Editing a nanobody against the enamine deaminase RidA

The target is the enamine deaminase RidA from the Bacteroidota/Chlorobiota group: MRIIQTENMLAPNGHYSQCIEHNGILYLSGQLPIDPQTKTIPRTISEQTILVLKNIASILHEAGSDKNNVLQGRIYIPSIKLWDEVNTVYSKFFGTHQPVRCIIPTNELHYGALIEIEVTAILKP

The starting nanobody, numbered sequentially along its chain, is: QLQLVESGGGLVQAGGSMRLSCAASRNTDAYVVGWHRQAPGKQRELVAKIDFVEPDYADSVKGRFTISRDNTKNTVYLQMNSLKVEDTAVYYCAARGFGGKRPYWGQGTQVTVSS

The two are predicted to dock like this:
């Protein structure tokens, strides 16, 4: 088991790891749309989705993976009405790669975020 | 460590077209990749950039230049159409990792547009 923490992403603020690797599988903690440099959250759902996916891409890259090696995505949104805008960005990010996926409507997310995404991935072959 | 190598520059007549290539030493999916240019006696300026969202362009090149990415070749292209003498510059490829503070730069390629 290997604990992975990238320097260019926010350190965990709580009792969790950013990423754990075990047997070639990467378990990423849920990512919020927090800019790792300014520590701010963009206003719109589209901007927040872009930022979450950029944060995920950065963690995957530093862990020795990429978006094409994502197995599963779980998408947490406080209203299902946000889904169409989220999906527009999400589908552009993954392109022809289609991880298994679950959309989970929630109540309030931490810090007033409109989206959180959790992924499981594999190391690049 | 990301390495970037530009190619495709040279001499072209005004109104002509040219395509620049930026070959990266690895996949750039977690990077914003861009083209900058520096004309003699001027400051380096952003021309175009791309990530997984819409490309972004300087006003001076909108409608004439197109940035694109081929991930199978780890290469980013700048297609330059309707070239003007004022497009004469050294063109540099740059890449900045998401969340990163410092870009990686190529060595540049000269583009000269003659009248």
């Amino acid at each position: 088991m290997r604990i992975i923490q990238t320097e260019n992403m926010l350190a965990p603020n709580g009792h969790y790891s950013q990423c754990i690797e075990h047997n070639g599988i990467l378990y990423l903690s849920g990512q919020l749309p927090i800019d790792p440099q300014t520590k701010t959250i963009p206003r719109t759902i589209s901007e927040q989705t872009i930022l979450v996916l950029k944060n995920i891409a950065s963690i995957l890259h530093e862990a020795g993976s990429d978006k094409n090696n994502v197995l599963q995505g779980r998408i947490y949104i406080p209203s299902i009405k946000l889904w169409d805008e989220v999906n527009t960005v999400y589908s552009k990010f993954f392109g022809t790669h289609q991880p298994v996926r679950c959309i989970i409507p929630t109540n309030e997310l931490h810090y007033g975020a409109l989206i959180e995404i959790e992924v499981t991935a594999i190391l690049k072959p | 460590q990301l390495q970037l190598v530009e190619s495709g520059g040279g001499l072209v007549q005004a109104g002509g077209s040219m395509r620049l290539s930026c070959a990266a030493s690895r996949n750039t999916d977690a990077y914003v990749v861009g083209w900058h240019r520096q004309a003699p006696g001027k400051q380096r300026e952003l021309v175009a950039k791309i990530d997984f969202v819409e490309p972004d362009y300087a006003d001076s090149v909108k409608g004439r230049f197109t940035i694109s990415r081929d991930n199978t070749k780890n290469t980013v292209y700048l297609q330059m159409n309707s070239l003007k003498v004022e497009d004469t510059a050294v063109y540099y490829c740059a890449a900045r990792g998401f969340g990163g503070k410092r870009p990686y730069w190529g060595q540049g390629t000269q583009v000269t547009v003659s009248s």

Every structure and binding effect here is a computer prediction, with nothing measured in the lab.

The first variant gives the nanobody glutamate in place of Asp29, in CDR1, and tyrosine in place of Phe52, in CDR2. Predicted affinity decreases sharply. Asp29 originally rests against the target's Lys67, while Phe52 sits among its Ile50, Leu53, Lys54 and Phe93. A hydroxyl may be unwelcome in that greasy patch, but the variant has no reliable pose to show which edit matters.

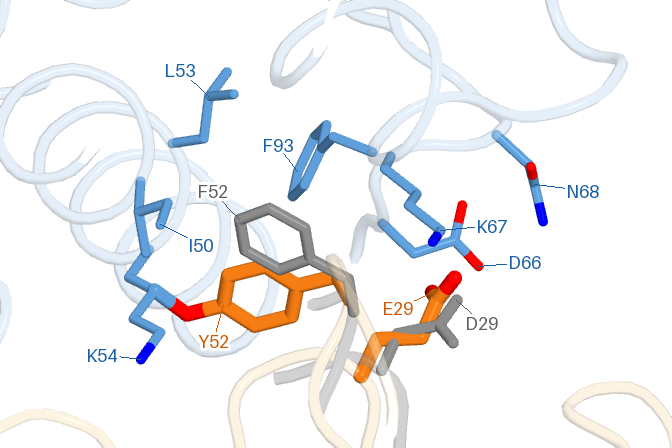
Tyrosine in place of Phe52 and glutamate in place of Asp29, with old side chains gray, new ones orange and target residues, including Ile50, Lys67 and Phe93, blue. These views use one predicted model apiece and draw its polar contacts as dashes; the text counts only contacts that most of the models share.

Alanine in place of Asp51, with isoleucine in place of Gly100 in CDR3, is expected to hurt badly. Asp51 forms a salt bridge with the target's Lys54, and the Gly100 backbone hydrogen bonds to its Gln37. Alanine cannot pair with a charge, and isoleucine may restrict the loop, though no dependable complex emerges to check.

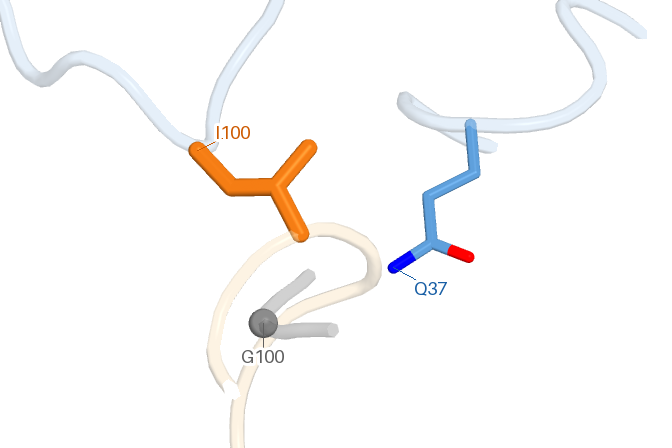
Isoleucine in place of Gly100 beside target Gln37, overlaid on the earlier pose.

With serine in place of Arg26 and glutamate in place of Phe52, the nanobody comes out far behind in the prediction. Its placement becomes uncertain. Arg26 had leaned on the target's His61, and burying a carboxylate in the hydrophobic site of Phe52 would probably be costly.

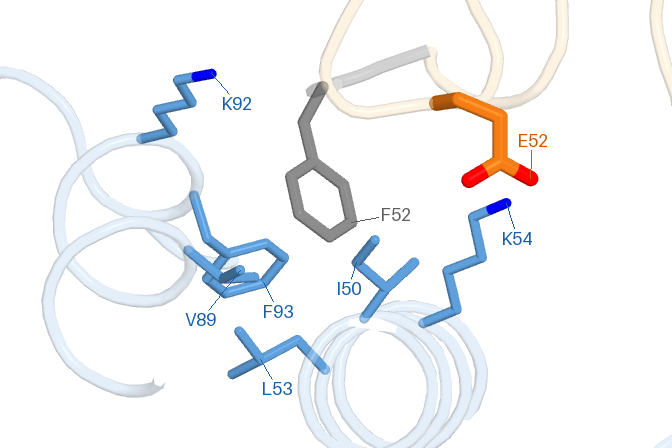
Glutamate in place of Phe52 near target Ile50, Leu53 and Phe93, overlaid on the earlier pose.

Next come leucine in place of Val53, proline in place of Glu54, isoleucine in place of Arg96 and arginine in place of Lys101. Predicted affinity is about unchanged, so the starting design stays. Leucine touches the target's Ile50 as valine did. Proline gives up a salt bridge to target Lys92, while Arg101 settles against target Gln37, so losses and gains may cancel. Position 96 makes no lasting contact either way.

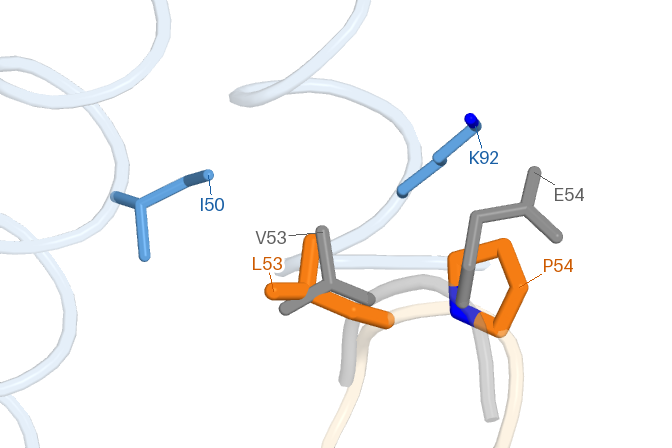
Leucine in place of Val53 and proline in place of Glu54, with target Ile50 and Lys92.

In CDR3, leucine in place of Gly97 and tryptophan in place of Phe98 are together expected to help. Leucine reaches the target's His61 and Glu62, where glycine had no stable contact. Phenylalanine lay on target Lys54 and Ala57; the larger indole spreads over Asp35, Pro36, Leu51, Lys54 and Ser58 and hydrogen bonds to Asn55. Either edit could supply the gain by burying more surface, and both enter the best design so far.

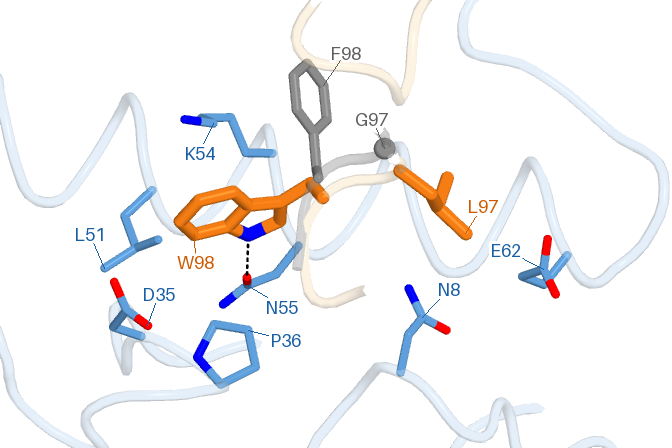
Tryptophan in place of Phe98 and leucine in place of Gly97, with target Pro36, Asn55 and Glu62.

Adding tryptophan in place of Asp29 and serine in place of Gly99 decreases predicted affinity. Both old residues only graze the target, whereas Trp29 covers its Ala57, Leu60, His61, Asp66 and Lys67, and Ser99 hydrogen bonds to its Gln37 and Ser58. However, the binder's Trp98 loses hold of target Asn8 and Asp35. The CDR3 neighbors may compete, but the contacts do not clearly explain the decline.

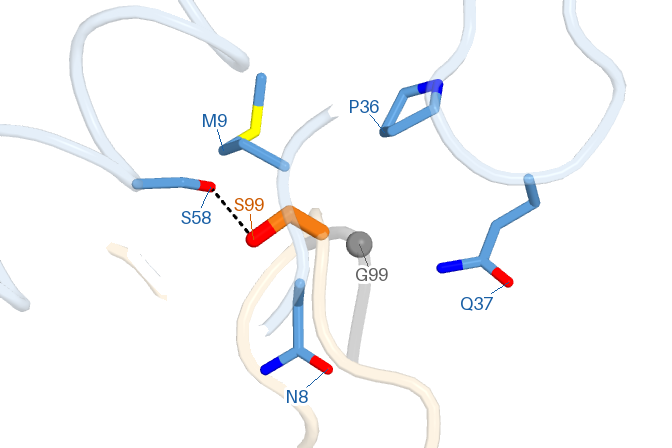
Serine in place of Gly99, with target Met9, Pro36, Gln37 and Ser58.

A variant with leucine in place of Val53 and arginine in place of Leu97 comes out about level in the prediction and is not kept. Leucine meets the target's Lys92 instead of Ile50. Arginine adds a salt bridge to target Glu62 and hydrogen bonds to Ser58, which perhaps only repay the cost of taking charged groups out of water.

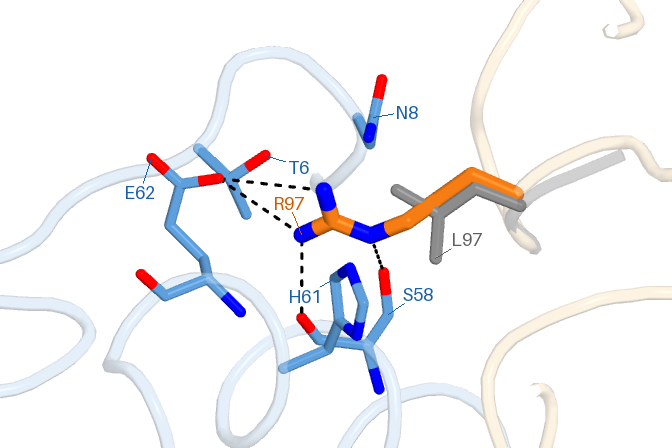
Arginine in place of Leu97, with target Ser58, His61 and Glu62.

Serine in place of Leu97 and threonine in place of Trp98 are expected to hurt greatly. No convincing pose remains. These small polar side chains probably cannot cover the target surface, from Pro36 across to Glu62, that leucine and tryptophan occupy.

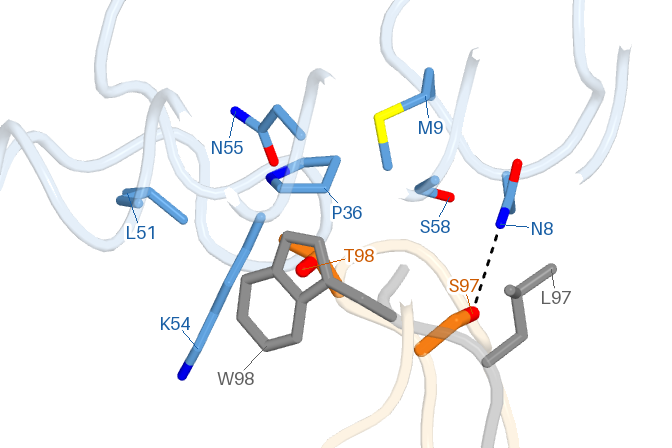
Threonine in place of Trp98 and serine in place of Leu97, with target Pro36, Lys54 and Ser58.

With tyrosine in place of Asn27 and glutamine in place of Trp98, predicted affinity decreases steeply. Asn27 only brushes the target's His61, while Trp98 lies broadly against the helix bearing target Lys54. Losing the ring is a plausible cause, although the pose is unresolved and tyrosine may contribute.

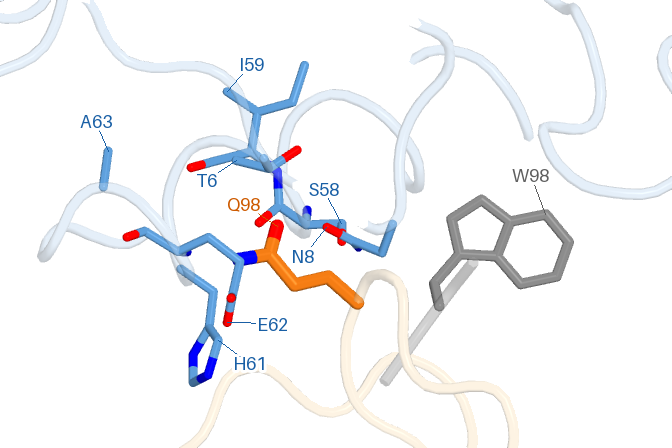
Glutamine in place of Trp98, overlaid on the earlier pose, with target Asn8, Ser58 and Glu62.

Another variant combines glutamate in place of Val32, threonine in place of Arg96, glutamate in place of Leu97 and phenylalanine in place of Trp98. It is expected to make little difference and is set aside. Glu97 trades leucine's packing for a hydrogen bond to the target's Asn8, and Phe98 returns to target Lys54 and Ala57. The other two make no persistent contact. In this company, the smaller ring seems sufficient.

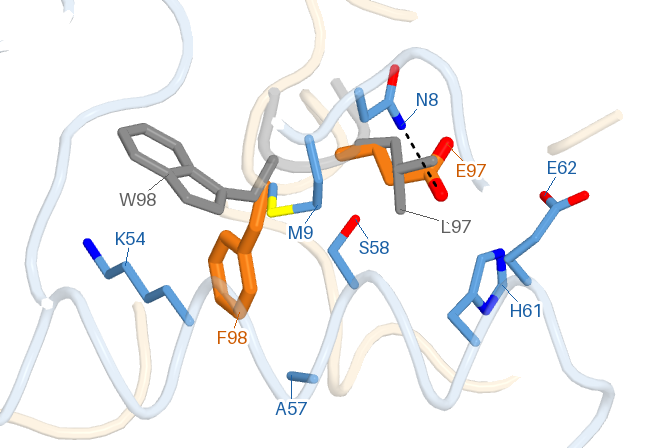
Phenylalanine in place of Trp98 and glutamate in place of Leu97, with target Asn8, Lys54 and Ala57.

Methionine in place of Asn27 and glycine in place of Asp29 leave the design far behind in the prediction. The old residues hardly reach the target's His61 and Lys67, so contacts do not explain why the pose becomes uncertain. Glycine might loosen CDR1.

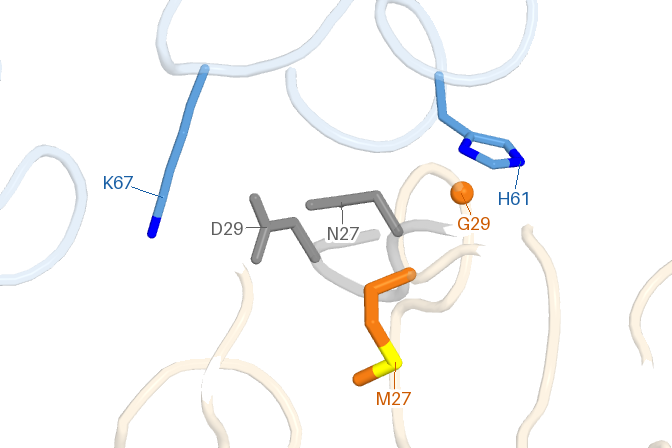
Glycine in place of Asp29 and methionine in place of Asn27, overlaid on the earlier pose, with target His61 and Lys67.

The next variant has tryptophan in place of Asp29, glutamate in place of Val32, phenylalanine in place of Trp98 and serine in place of Gly99. Predicted affinity increases, and all four are carried forward. Trp29 spans the target's Ala57, Leu60, His61, Asp66, Lys67 and Phe93 and hydrogen bonds to His61. Ser99 bonds to target Gln37 and Ser58, and Phe98 rests on Lys54 and Ala57.

Trp29 and Ser99 came out behind earlier, so the difference lies with Phe98, Glu32 or both. Since Glu32 has no lasting contact, one reading is that the smaller ring lets the loop accommodate serine.

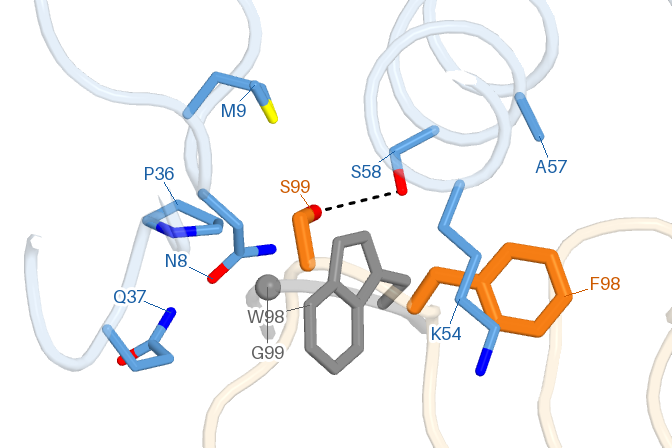
Phenylalanine in place of Trp98 and serine in place of Gly99, with target Gln37, Lys54, Ala57 and Ser58.

Tyrosine in place of Trp29, leucine in place of Tyr31, lysine in place of Phe52 and phenylalanine in place of Leu97 are expected to hurt severely. Three of the replaced residues surround the target's His61, and lysine brings a charge to the position facing its Ile50, Val89 and Phe93. Without a trustworthy pose, the blame cannot be divided.

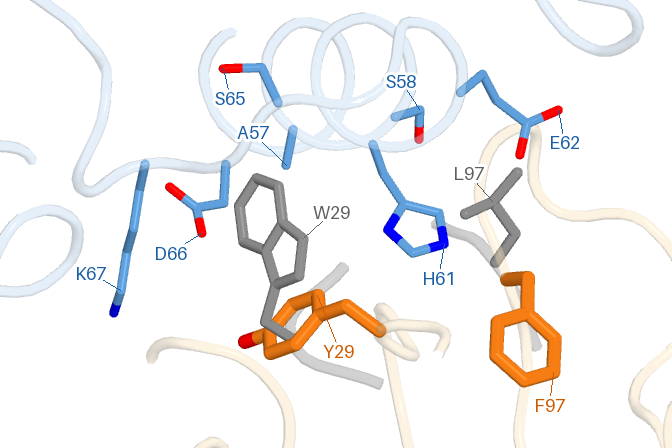
Tyrosine in place of Trp29 and phenylalanine in place of Leu97, overlaid on the earlier pose, with target His61, Glu62 and Lys67.

With leucine in place of Val53 and isoleucine in place of Pro103, the nanobody comes out ahead in the prediction, and both edits join the best design so far. Leucine keeps valine's contact with the target's Ile50, and neither residue at 103 steadily touches the target. Elsewhere, the binder's Ser99 shifts from target Asn8 and Met9 to Pro36 and a hydrogen bond with Asn55, while its Glu54 loses the salt bridge to target Lys92. Earlier variants with this leucine were level, so removing proline may help by reshaping CDR3, but neither edit is tested alone.

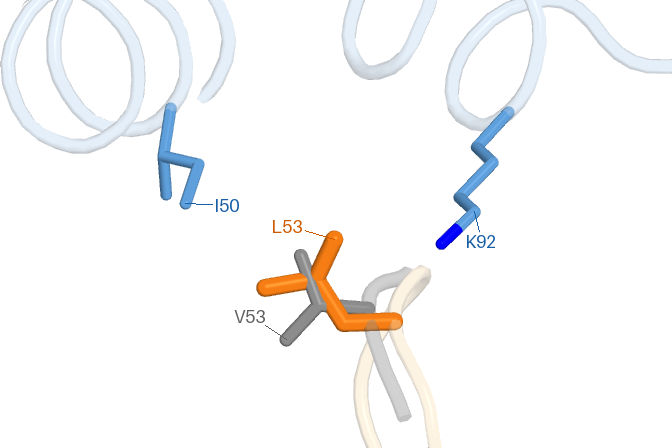
Leucine in place of Val53, with target Ile50 and Lys92.

Glutamate in place of Asp51 and asparagine in place of Leu97 bring a large decrease in predicted affinity. Glutamate keeps the charge but may be too long for the bridge to the target's Lys54, and asparagine may not match leucine's fit against its Ser58, His61 and Glu62. The modelled complex is too uncertain to decide.

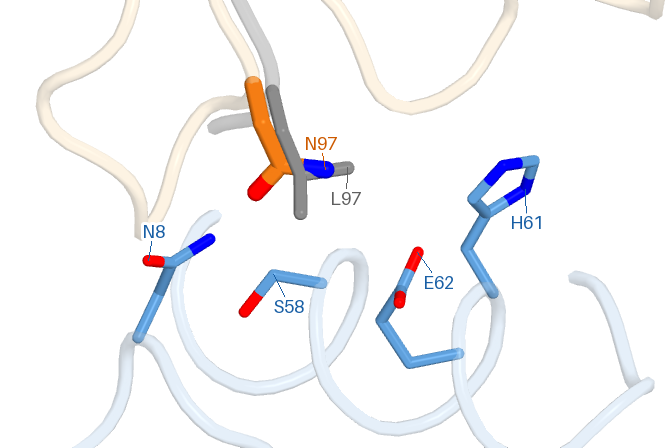
Asparagine in place of Leu97, overlaid on the earlier pose, with target Ser58, His61 and Glu62.

Leucine in place of Trp29, paired with asparagine in place of Lys101, is expected to hurt. Of the broad target patch under tryptophan, leucine reaches only Asp66. Asn101 adds a hydrogen bond to target Gln37, which lysine simply rested against, but this apparently cannot replace the lost packing.

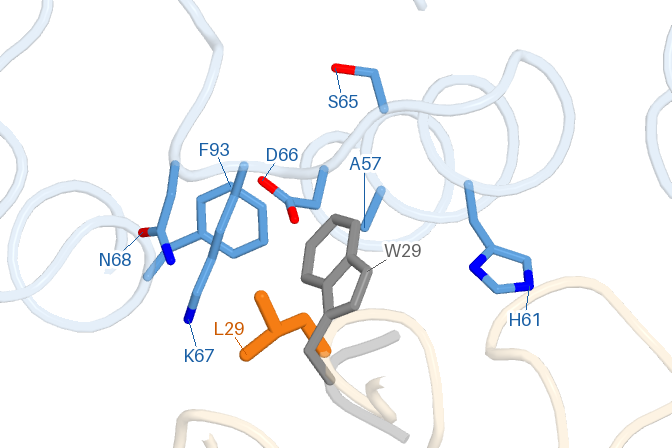
Leucine in place of Trp29, with target His61, Asp66 and Phe93.

A variant carrying serine in place of Trp29 and glutamine in place of Lys101 comes out far behind in the prediction. Serine scarcely reaches the target's Asp66. Glutamine hydrogen bonds to target Gln37 much as asparagine did, so the deeper drop may partly reflect an even emptier patch at position 29.

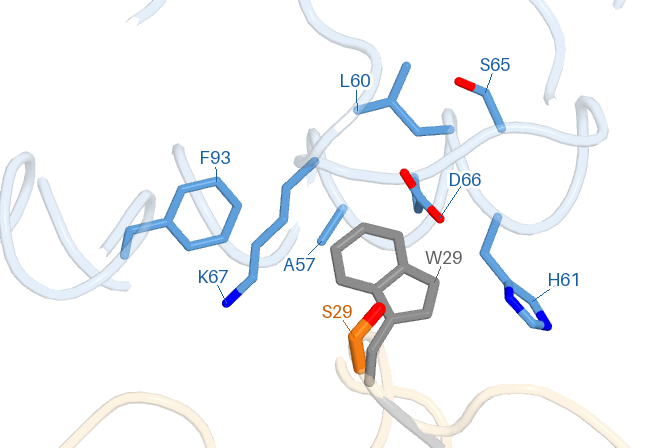
Serine in place of Trp29, with target Ala57, Leu60, His61 and Asp66.

When serine in place of Trp29 comes with tyrosine in place of Gly100, predicted affinity decreases. Serine again leaves the patch uncovered, while tyrosine lies against the target's Asn8, which glycine only skimmed. The loss is milder than in the previous variant, so the accompanying edit matters too.

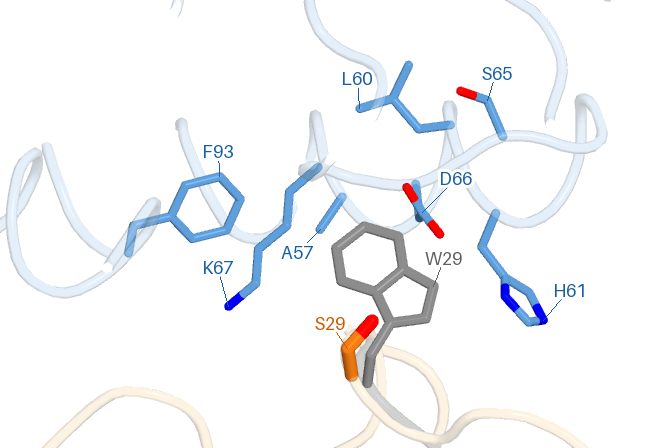
Serine in place of Trp29, with target His61, Asp66, Lys67 and Phe93.

Proline in place of Tyr31 and methionine in place of Ser99 are expected to hurt a great deal. The nanobody finds no settled position. Proline removes a ring that lay on the target's His61 and may bend CDR1, while methionine cannot reproduce serine's hydrogen bond to target Asn55.

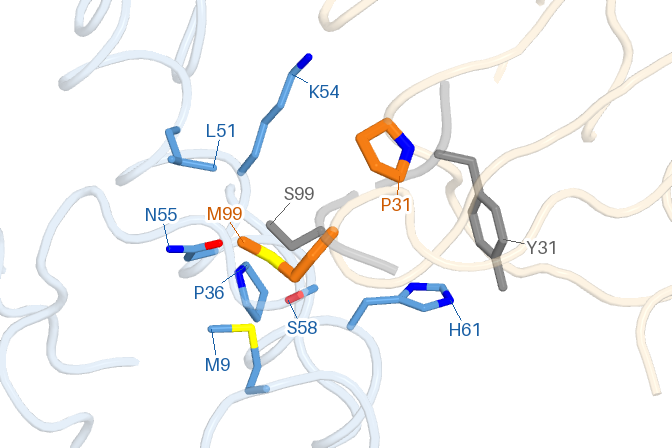
Methionine in place of Ser99 and proline in place of Tyr31, overlaid on the earlier pose, with target Pro36, Asn55 and His61.

The best design overall carries Trp29, Glu32, Leu53, Leu97, Ser99 and Ile103 as its changes. It comes out far ahead of the start in the prediction, with a confidently modelled interface.

Its sequence is: QLQLVESGGGLVQAGGSMRLSCAASRNTWAYEVGWHRQAPGKQRELVAKIDFLEPDYADSVKGRFTISRDNTKNTVYLQMNSLKVEDTAVYYCAARLFSGKRIYWGQGTQVTVSS

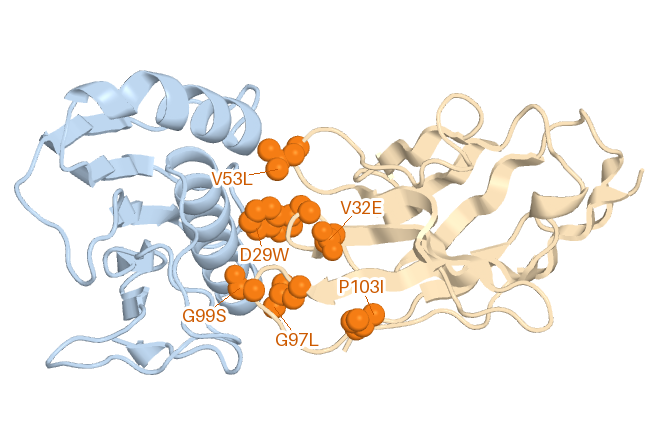
The whole final complex, with the target pale blue, the binder pale orange and side chains that differ from the start as orange spheres.

Against this target, the predictions favor aromatic side chains along the helix running from its Ile50 to Glu62. On the binder, that means tryptophan at 29 beside target His61, phenylalanine at 52 against target Ile50, Val89 and Phe93, and a ring at 98 over target Lys54, probably phenylalanine when serine follows it. Around these, the favored design keeps Asp51 paired with target Lys54, Tyr31 and Leu97 on target His61, and a small hydrogen-bonding serine at 99 near target Gln37 and Asn55.

There appears to be some freedom at binder position 97, where variants with arginine or glutamate hold level, and the salt bridge to target Lys92 seems dispensable. Although the edits always come in groups, the predictions argue against charge or added polarity at binder position 52, a nonaromatic residue at 98, shrinking Trp29, replacing Asp51 or Tyr31, and counting on extra hydrogen bonds to make up for lost packing.